User: The target is a DUF2622 domain-containing protein from an unclassified Cupriavidus.

Target sequence: MQYLVRVTIHNGTGEEYAALHKQMEAISFHRYVRDGSTGKYSVLPDATYIGERAEDGGSIRDAVSRIAATCAPAKAAPEVFVTLSSGTWWSGLRQAA

Starting antibody Fv, with heavy (HC) and light (LC) chains each numbered sequentially: VH: EVQLVESGGGLVQPGGSLRLSCAASEFTVSSYYMSWVRQAPGKGLEWVSVILRSGSTHYADSVKGRFTISRDSSKNTLYLQMNSLRAEDTAVYYCARLNSSESLEYWGQGTLVTVSS VL: DIQMTQPPSPLFASVGDRVTITCRASQSVFDYLAWYQQKPGKAPKLLIYKADSLESGVPSRFSGSGSETEFTLTISSLQPDDFATYYCQQHLAYPKTFGQGTKVEIK

Modelled complex:
């Protein structure tokens, strides 16, 4: 199933978010979307991910919450939002290199 | 019952190519995550590749750029195209179907690939 | 990559023994840990997934426990059919790495 995931690390540093992005990639969640008409990639807003995994959304929420906590162990519990994605629409996004 | 049958293994020289096939029955290949796992003679299991329902793929670093996982829904078959083969690619290659936790719940019997001069 | 470490092989045991096999991950995999059994000349067979979920058709003498970085497969009373090699695998992150295997041999 395809999911959209949004994460906030409270008072998170650039290094903590860089670690988060790397670990999310390892579980198939990417900070970019592909425009089907142009083939070009756009970067999602801060710590927003889209990806595909076989397990349910509750399992995704729990895994992501733990990953984010591991990336920022001295910070308060991260905010994690997970929803099924059946379609995407966007404007104003930065193009990936 | 669910069955996975690998074929296409054999003897090949270094630098050569082979395409492995995995014929599936009792389920639709494109409806599941499918994986290749290999085992060198007398050695442990090594994860090789996966193809997701969307068609997205992941590869082990040892095979990136040389191996390509794919599927053909009309033949209900998973493939592994292996190029630029090396001696260290010698192994039994298994295909497997993933469960809803992404563990490997059904395995084929394997096909042997031998890369030797 | 997440490294999975199992104890040195072989592990010697007798029929009826309680056998434990450990697996350690180089970083947390939460409960995303599977156990497989493999007999010579055969494909591996899934025993346990998500650390402690028993796969359908697997005898109840097999159980899994642990979380984060340390996991255990337990065979409560070893049967003749249980002499095999056991592999752990983390199934959280790509690449989904296996341990080196632990062979259970007759004493």
């Amino acid at each position: 199933m395809q999911y959209l995931v949004r994460v906030t690390i409270h008072n998170g540093t650039g290094e903590e978010y860089a670690a988060l992005h790397k670990q999310m990639e390892a579980i198939s969640f990417h900070r970019y979307v592909r425009d089907g008409s142009t083939g070009k990639y756009s970067v999602l807003p801060d710590a927003t991910y889209i990806g595909e995994r076989a397990e349910d959304g509750g399992s995704i929420r729990d895994a992501v919450s733990r990953i984010a906590a591991t990336c920022a162990p001295a910070k308060a519990a991260p905010e994690v939002f997970v929803t099924l994605s059946s379609g995407t629409w966007w404007s104003g996004l930065r193009q990936a290199a | 019952e669910v069955q996975l049958v690998e074929s296409g293994g054999g003897l090949v020289q270094p630098g050569g190519s082979l395409r492995l096939s995995c014929a599936a029955s009792e389920f639709t290949v494109s409806s599941y995550y499918m994986s290749w796992v290999r085992q060198a003679p007398g050695k442990g299991l090594e994860w090789v590749s996966v193809i997701l329902r969307s068609g997205s793929t992941h590869y082990a670093d040892s095979v990136k750029g040389r191996f390509t996982i794919s599927r053909d829904s009309s033949k209900n078959t998973l493939y592994l195209q292996m190029n630029s083969l090396r001696a260290e690619d010698t192994a039994v290659y298994y295909c497997a179907r993933l469960n809803s936790s992404e563990s490997l719940e059904y395995w084929g019997q394997g096909t042997l690939v031998t890369v030797s001069s | 990559d997440i490294q999975m470490t199992q104890p040195p092989s072989p592990l010697f045991a007798s029929v009826g023994d309680r056998v434990t096999i450990t697996c350690r991950a180089s970083q947390s995999v939460f409960d995303y840990l599977a156990w497989y059994q493999q007999k010579p000349g055969k494909a591996p067979k899934l025993l346990i997934y998500k650390a402690d979920s028993l796969e359908s058709g697997v005898p109840s003498r097999f159980s899994g426990s642990g979380s984060e970085t340390e996991f255990t497969l337990t065979i409560s009373s070893l049967q003749p059919d249980d002499f095999a090699t056991y592999y752990c695998q983390q199934h959280l992150a790509y690449p989904k790495t296996f341990g080196q295997g632990t062979k259970v041999e007759i004493k």

Advisor: All structures and binding effects here are computed predictions, not experimental measurements.

User: What does HC S54A + LC Y32L do?

Advisor: The design ranks worse than the start. In CDR-H2, alanine keeps the backbone hydrogen bond to target E52 but lacks the hydroxyl that makes a second one. In CDR-L1, leucine loses tyrosine's hydrogen bond and packing with target E55. Both acidic residues lose a partner, so either mutation could be responsible.

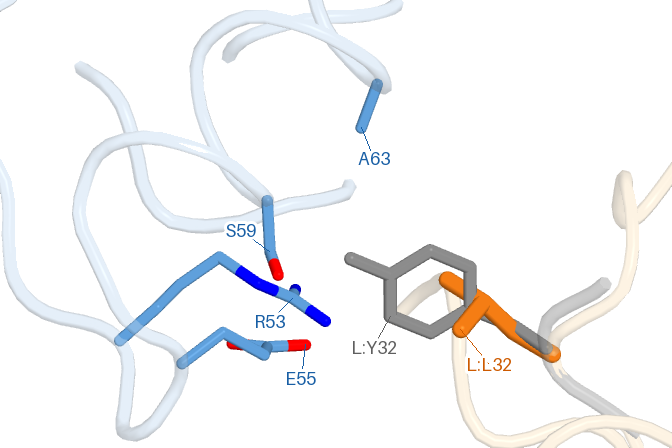
LC Y32L is shown near target R53, E55, S59 and A63, with the old side chain gray, the new one orange and target residues blue. These views use one predicted model apiece and draw its polar contacts as dashes; a bond that most other predictions lack is treated as absent in the text.

User: What about LC L92Q?

Advisor: It scores far below the start. This CDR-L3 leucine rests against target I27, and its backbone hydrogen-bonds to target R53. With glutamine, the complex cannot be placed reliably, perhaps because a polar amide is a poor neighbor for isoleucine.

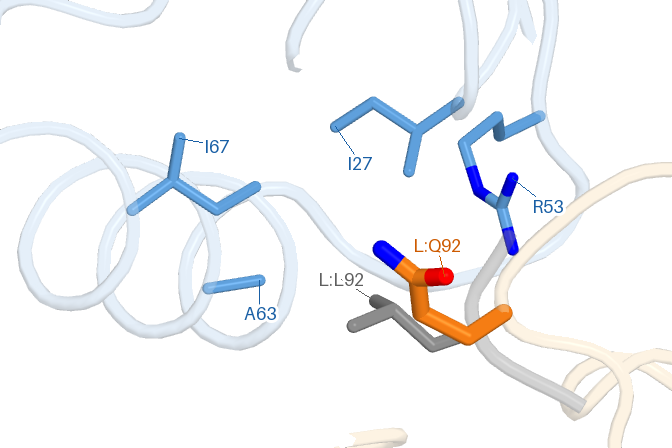
LC L92Q is shown with target I27, R53, A63 and I67.

User: How does HC S100D + LC F30Y fare?

Advisor: The modelled interface deteriorates. HC D100 keeps serine's backbone bond to target E55. LC Y30 still lies against target R66 and I67 and adds T70, while LC D31 gains a salt bridge to target R66. However, hydrogen bonds disappear between HC R53 and target E52, HC H58 and target S28, and LC Y94 and target A26, which may outweigh those additions.

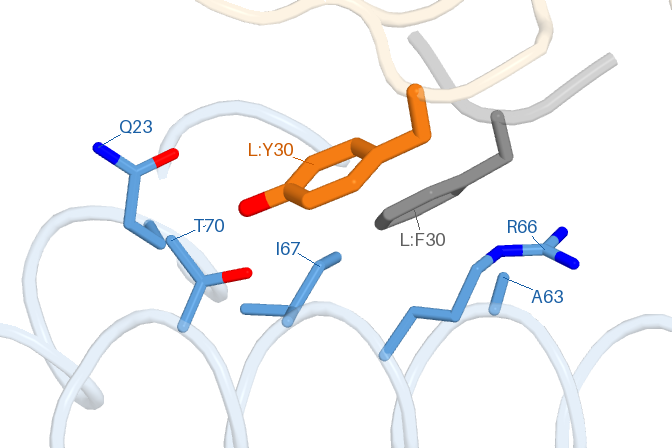
LC F30Y appears beside target Q23, A63, R66, I67 and T70.

User: And LC F30Y alone?

Advisor: This also ranks lower than the start. The ring keeps its packing and the LC D31 salt bridge appears again, but HC H58 loses target S28, and LC A93 and Y94 lose target A26. The added hydroxyl is enough for a predicted loss, possibly by shifting how the antibody sits.

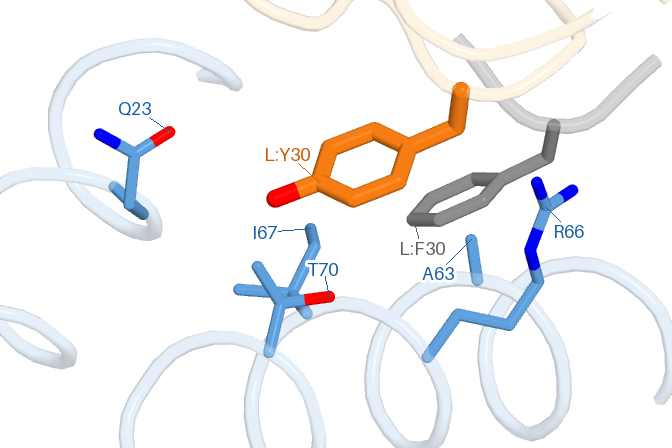
LC F30Y is drawn among target Q23, A63, R66, I67 and T70.

User: What happens with HC L52F?

Advisor: The design ranks better and becomes the best design so far. Leucine at this CDR-H2 position touches only target E52, whereas phenylalanine also reaches target S28. Spanning both loop residues with a broad ring seems to outweigh losing the backbone bond from HC R53 to target E52.

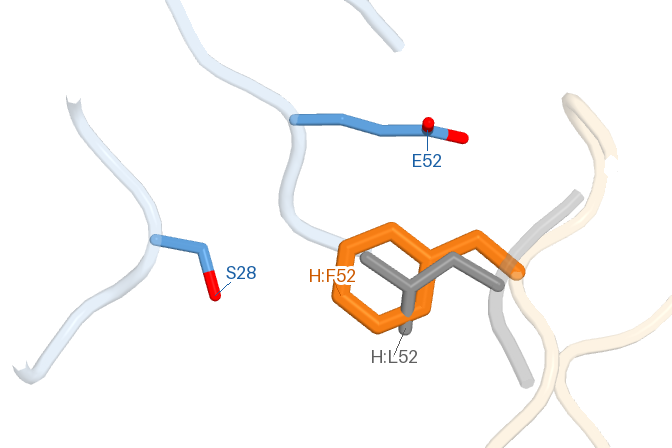
HC L52F is shown with target S28 and E52.

User: On that background, what does HC Y33K do?

Advisor: It brings a large predicted loss. The CDR-H1 tyrosine lies across target E52, R53 and A54, hydrogen-bonding to E52 and the R53 backbone. Lysine leaves no dependable binding pose. Although its charge could suit target E52, a flexible chain probably cannot replace the ring, and target R53 may repel it.

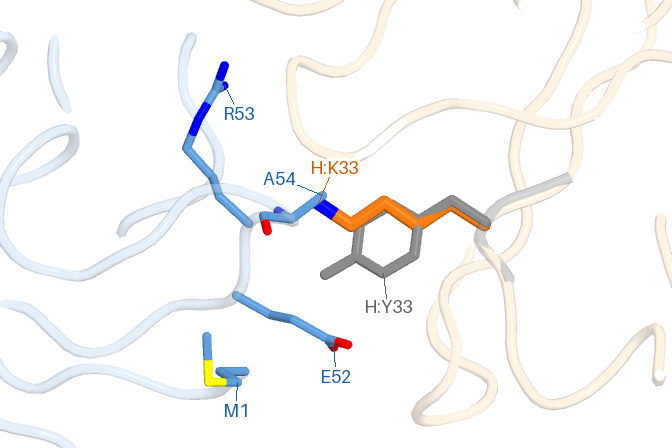
HC Y33K is laid onto the earlier design's pose beside target M1, E52, R53 and A54.

User: How about HC F52W + HC S101R?

Advisor: The pair ranks far worse than the best design so far. Tryptophan covers the same target S28 and E52. In CDR-H3, arginine replaces a glancing contact with target E55 by a hydrogen bond to target S59, and LC Y94 meets target S28. Yet HC S54, HC E102 and LC H91 lose hydrogen bonds to target E52, A54 and R53, respectively. Extra bulk at either position may unsettle the fit along that loop.

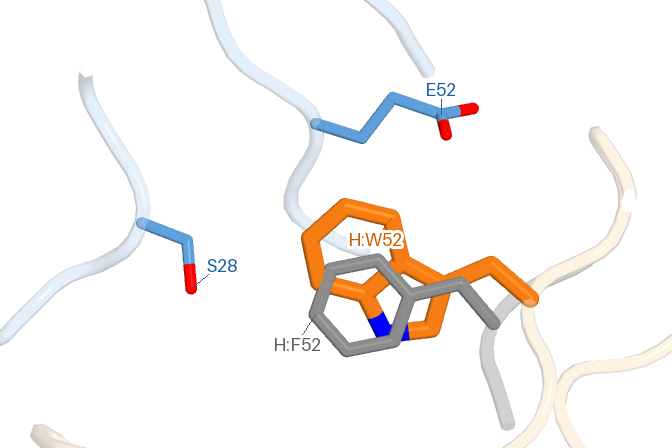
HC F52W appears next to target S28 and E52.

User: What comes of LC A93V + LC Y94F?

Advisor: The modelled interface deteriorates sharply. Valine touches target A26 as alanine does, but LC 94 trades its backbone bond with A26 for packing against target S28, which HC F52 stops contacting. New bonds from HC Y33 to target M1 and HC E102 to target R53 evidently do not compensate. CDR-L3 may be displaced, though neither mutation is isolated.

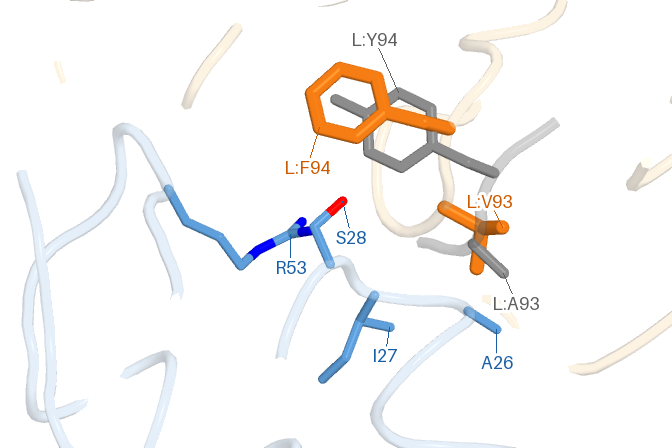
LC A93V + LC Y94F is shown with target A26, I27, S28 and R53.

User: What does HC S100A do?

Advisor: The ranking is essentially unchanged, so serine stays. In the best design so far it only brushes target A54 and E55, while alanine makes a backbone-to-backbone bond with E55. That bond needs no hydroxyl, which may explain the tolerance.

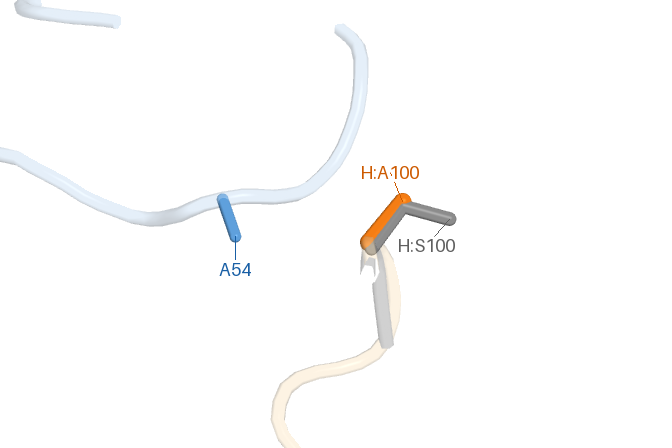
HC S100A is drawn beside target A54.

User: And HC R53K?

Advisor: It scores about level and is not kept. Arginine and lysine both merely graze target E52, so exchanging these positive side chains plausibly matters little. LC Y32 stops packing against target E55 without an evident cost.

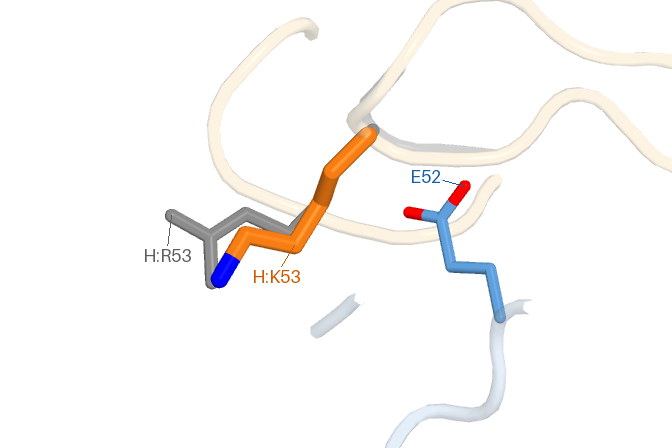
HC R53K is shown near target E52.

User: How does HC S100T + LC L92Q fare?

Advisor: It ranks far lower. With no trustworthy pose, the fate of serine's light contacts and leucine's packing against target I27 is unclear. LC L92Q alone has the same effect on the starting design, making it the likelier cause.

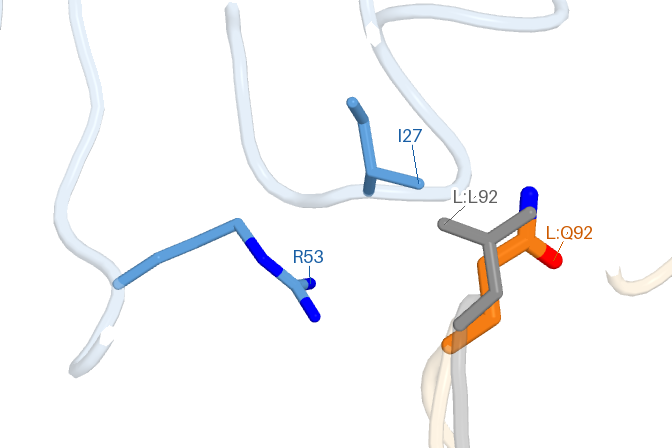
LC L92Q appears with target I27 and R53.

User: What about HC S56V?

Advisor: There is no clear predicted gain or loss, and serine stays. Its faint contact with target E52 vanishes with valine. HC S54 loses its backbone bond to target E52, while LC Y94 gains packing against target S28. HC 56 appears peripheral.

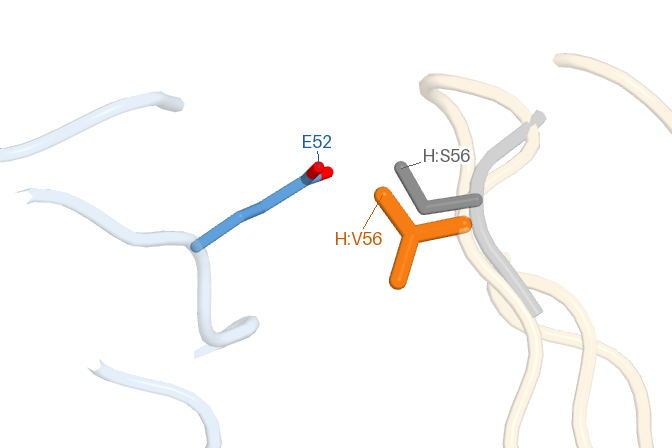
HC S56V is drawn near target E52.

User: What happens with HC Y33F?

Advisor: The modelled interface improves, and this mutation joins HC L52F in the best design so far. Phenylalanine gives up tyrosine's hydrogen bonds but still covers target E52, R53 and A54. HC R53 regains its backbone bond to target E52, and HC E102 its salt bridge to target R53, although HC H58 and LC H91 lose hydrogen bonds. The ring seems to be what matters, and removing the hydroxyl may let its neighbors settle better.

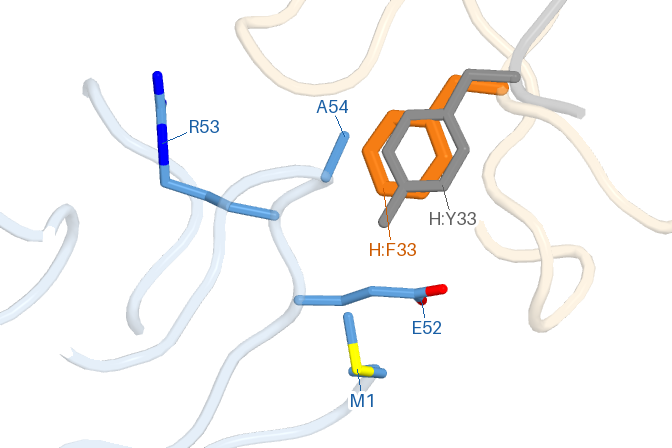
HC Y33F is shown with target M1, E52, R53 and A54.

User: From there, what does HC F33N do?

Advisor: The design scores far below the best design so far. Asparagine only skims target A54, where the ring covers E52 through A54. HC R53 and S54 lose their backbone bonds to target E52, and HC F52 shifts from target S28 to R53. Despite added LC contacts, a small polar side chain seems unable to support this loop as a ring does.

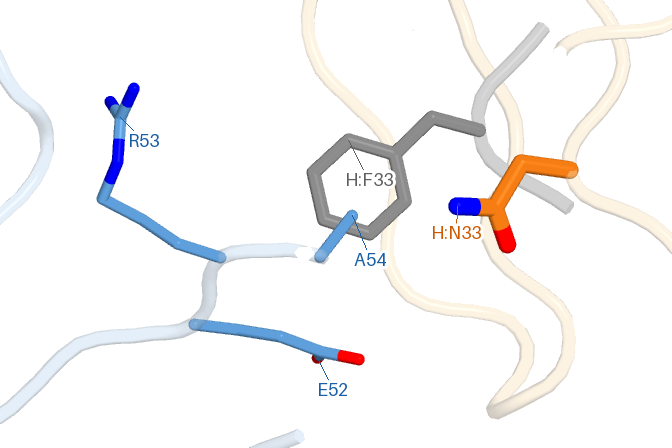
HC F33N appears beside target E52, R53 and A54.

User: How about HC S103A + LC F30I?

Advisor: This is a predicted gain, and both mutations are carried forward. LC I30 keeps phenylalanine's contacts with target R66 and I67 and adds A63, suggesting that a branched aliphatic side chain fits this helix well. LC K96 also no longer sits close to the like-charged target R53. HC 103 makes no lasting target contact as either residue, but an indirect contribution cannot be excluded.

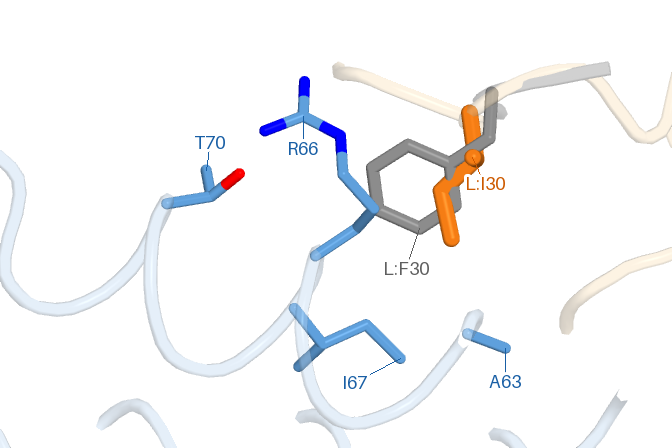
LC F30I is shown with target A63, R66, I67 and T70.

User: What comes of HC F33Y + LC I30F?

Advisor: It ranks worse than the best design so far. Tyrosine restores hydrogen bonds to target E52 and the backbone of target R53 and A54, but HC R53 loses its bond to the target R53 backbone, and LC F30 loses target A63. This agrees with the earlier preferences at both positions without separating their effects.

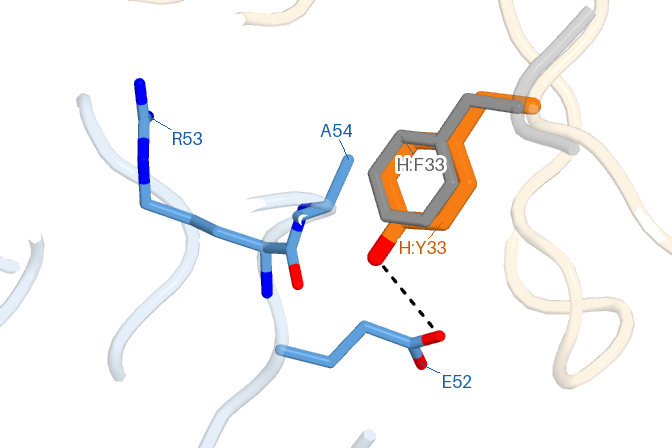
HC F33Y is drawn with target E52, R53 and A54.

User: And HC R53K on the current background?

Advisor: It ranks about the same, so arginine stays. Arginine here hydrogen-bonds to the backbone of target R53 and A54, whereas lysine uses its own backbone to bond with target E52. The two arrangements appear roughly interchangeable.

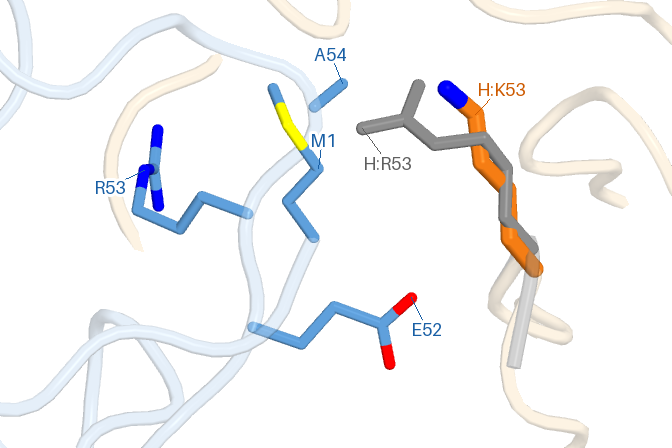
HC R53K appears near target M1, E52, R53 and A54.

User: Which design is best overall?

Advisor: HC Y33F + HC L52F + HC S103A + LC F30I, which ranks far better than the start and has a confidently predicted interface.

Its sequence: VH: EVQLVESGGGLVQPGGSLRLSCAASEFTVSSYFMSWVRQAPGKGLEWVSVIFRSGSTHYADSVKGRFTISRDSSKNTLYLQMNSLRAEDTAVYYCARLNSSEALEYWGQGTLVTVSS VL: DIQMTQPPSPLFASVGDRVTITCRASQSVIDYLAWYQQKPGKAPKLLIYKADSLESGVPSRFSGSGSETEFTLTISSLQPDDFATYYCQQHLAYPKTFGQGTKVEIK

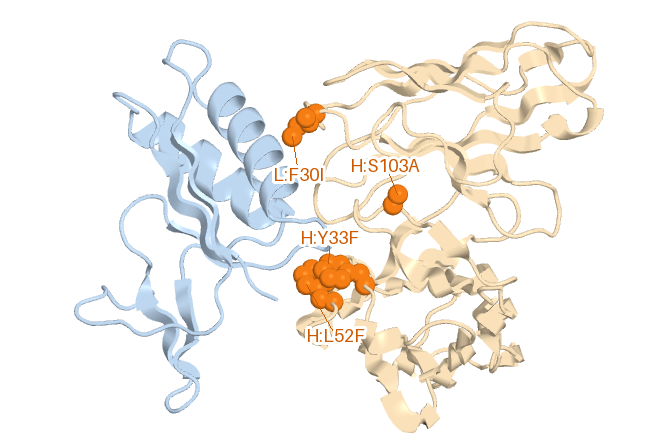
The whole final complex shows the target in pale blue and the binder in pale orange, with side chains that differ from the start as orange spheres.

User: What does this target want from a binder?

Advisor: The predictions favor nonpolar packing surrounded by polar bonds. Phenylalanine suits HC 33, over the target's E52 to A54 loop, and HC 52, across target S28 and E52. Against the helices, they favor leucine at LC 92 beside target I27 and probably isoleucine at LC 30 beside target A63, R66 and I67, though that gain comes together with HC S103A.

The best design also gives the target's charges partners: HC S54 and LC Y32 offer hydroxyls to target E52 and E55, while HC E102 and LC E68 form salt bridges with target R53 and R66. The LC Y94 backbone holds target A26. HC 53, 56 and 100 tolerate the modest single mutations tried.

The predictions disfavor lysine or asparagine at HC 33, glutamine at LC 92 and tyrosine at LC 30, as well as the pairs HC S54A + LC Y32L, HC F52W + HC S101R and LC A93V + LC Y94F. A new contact has to be weighed against those it displaces elsewhere in the modelled interface.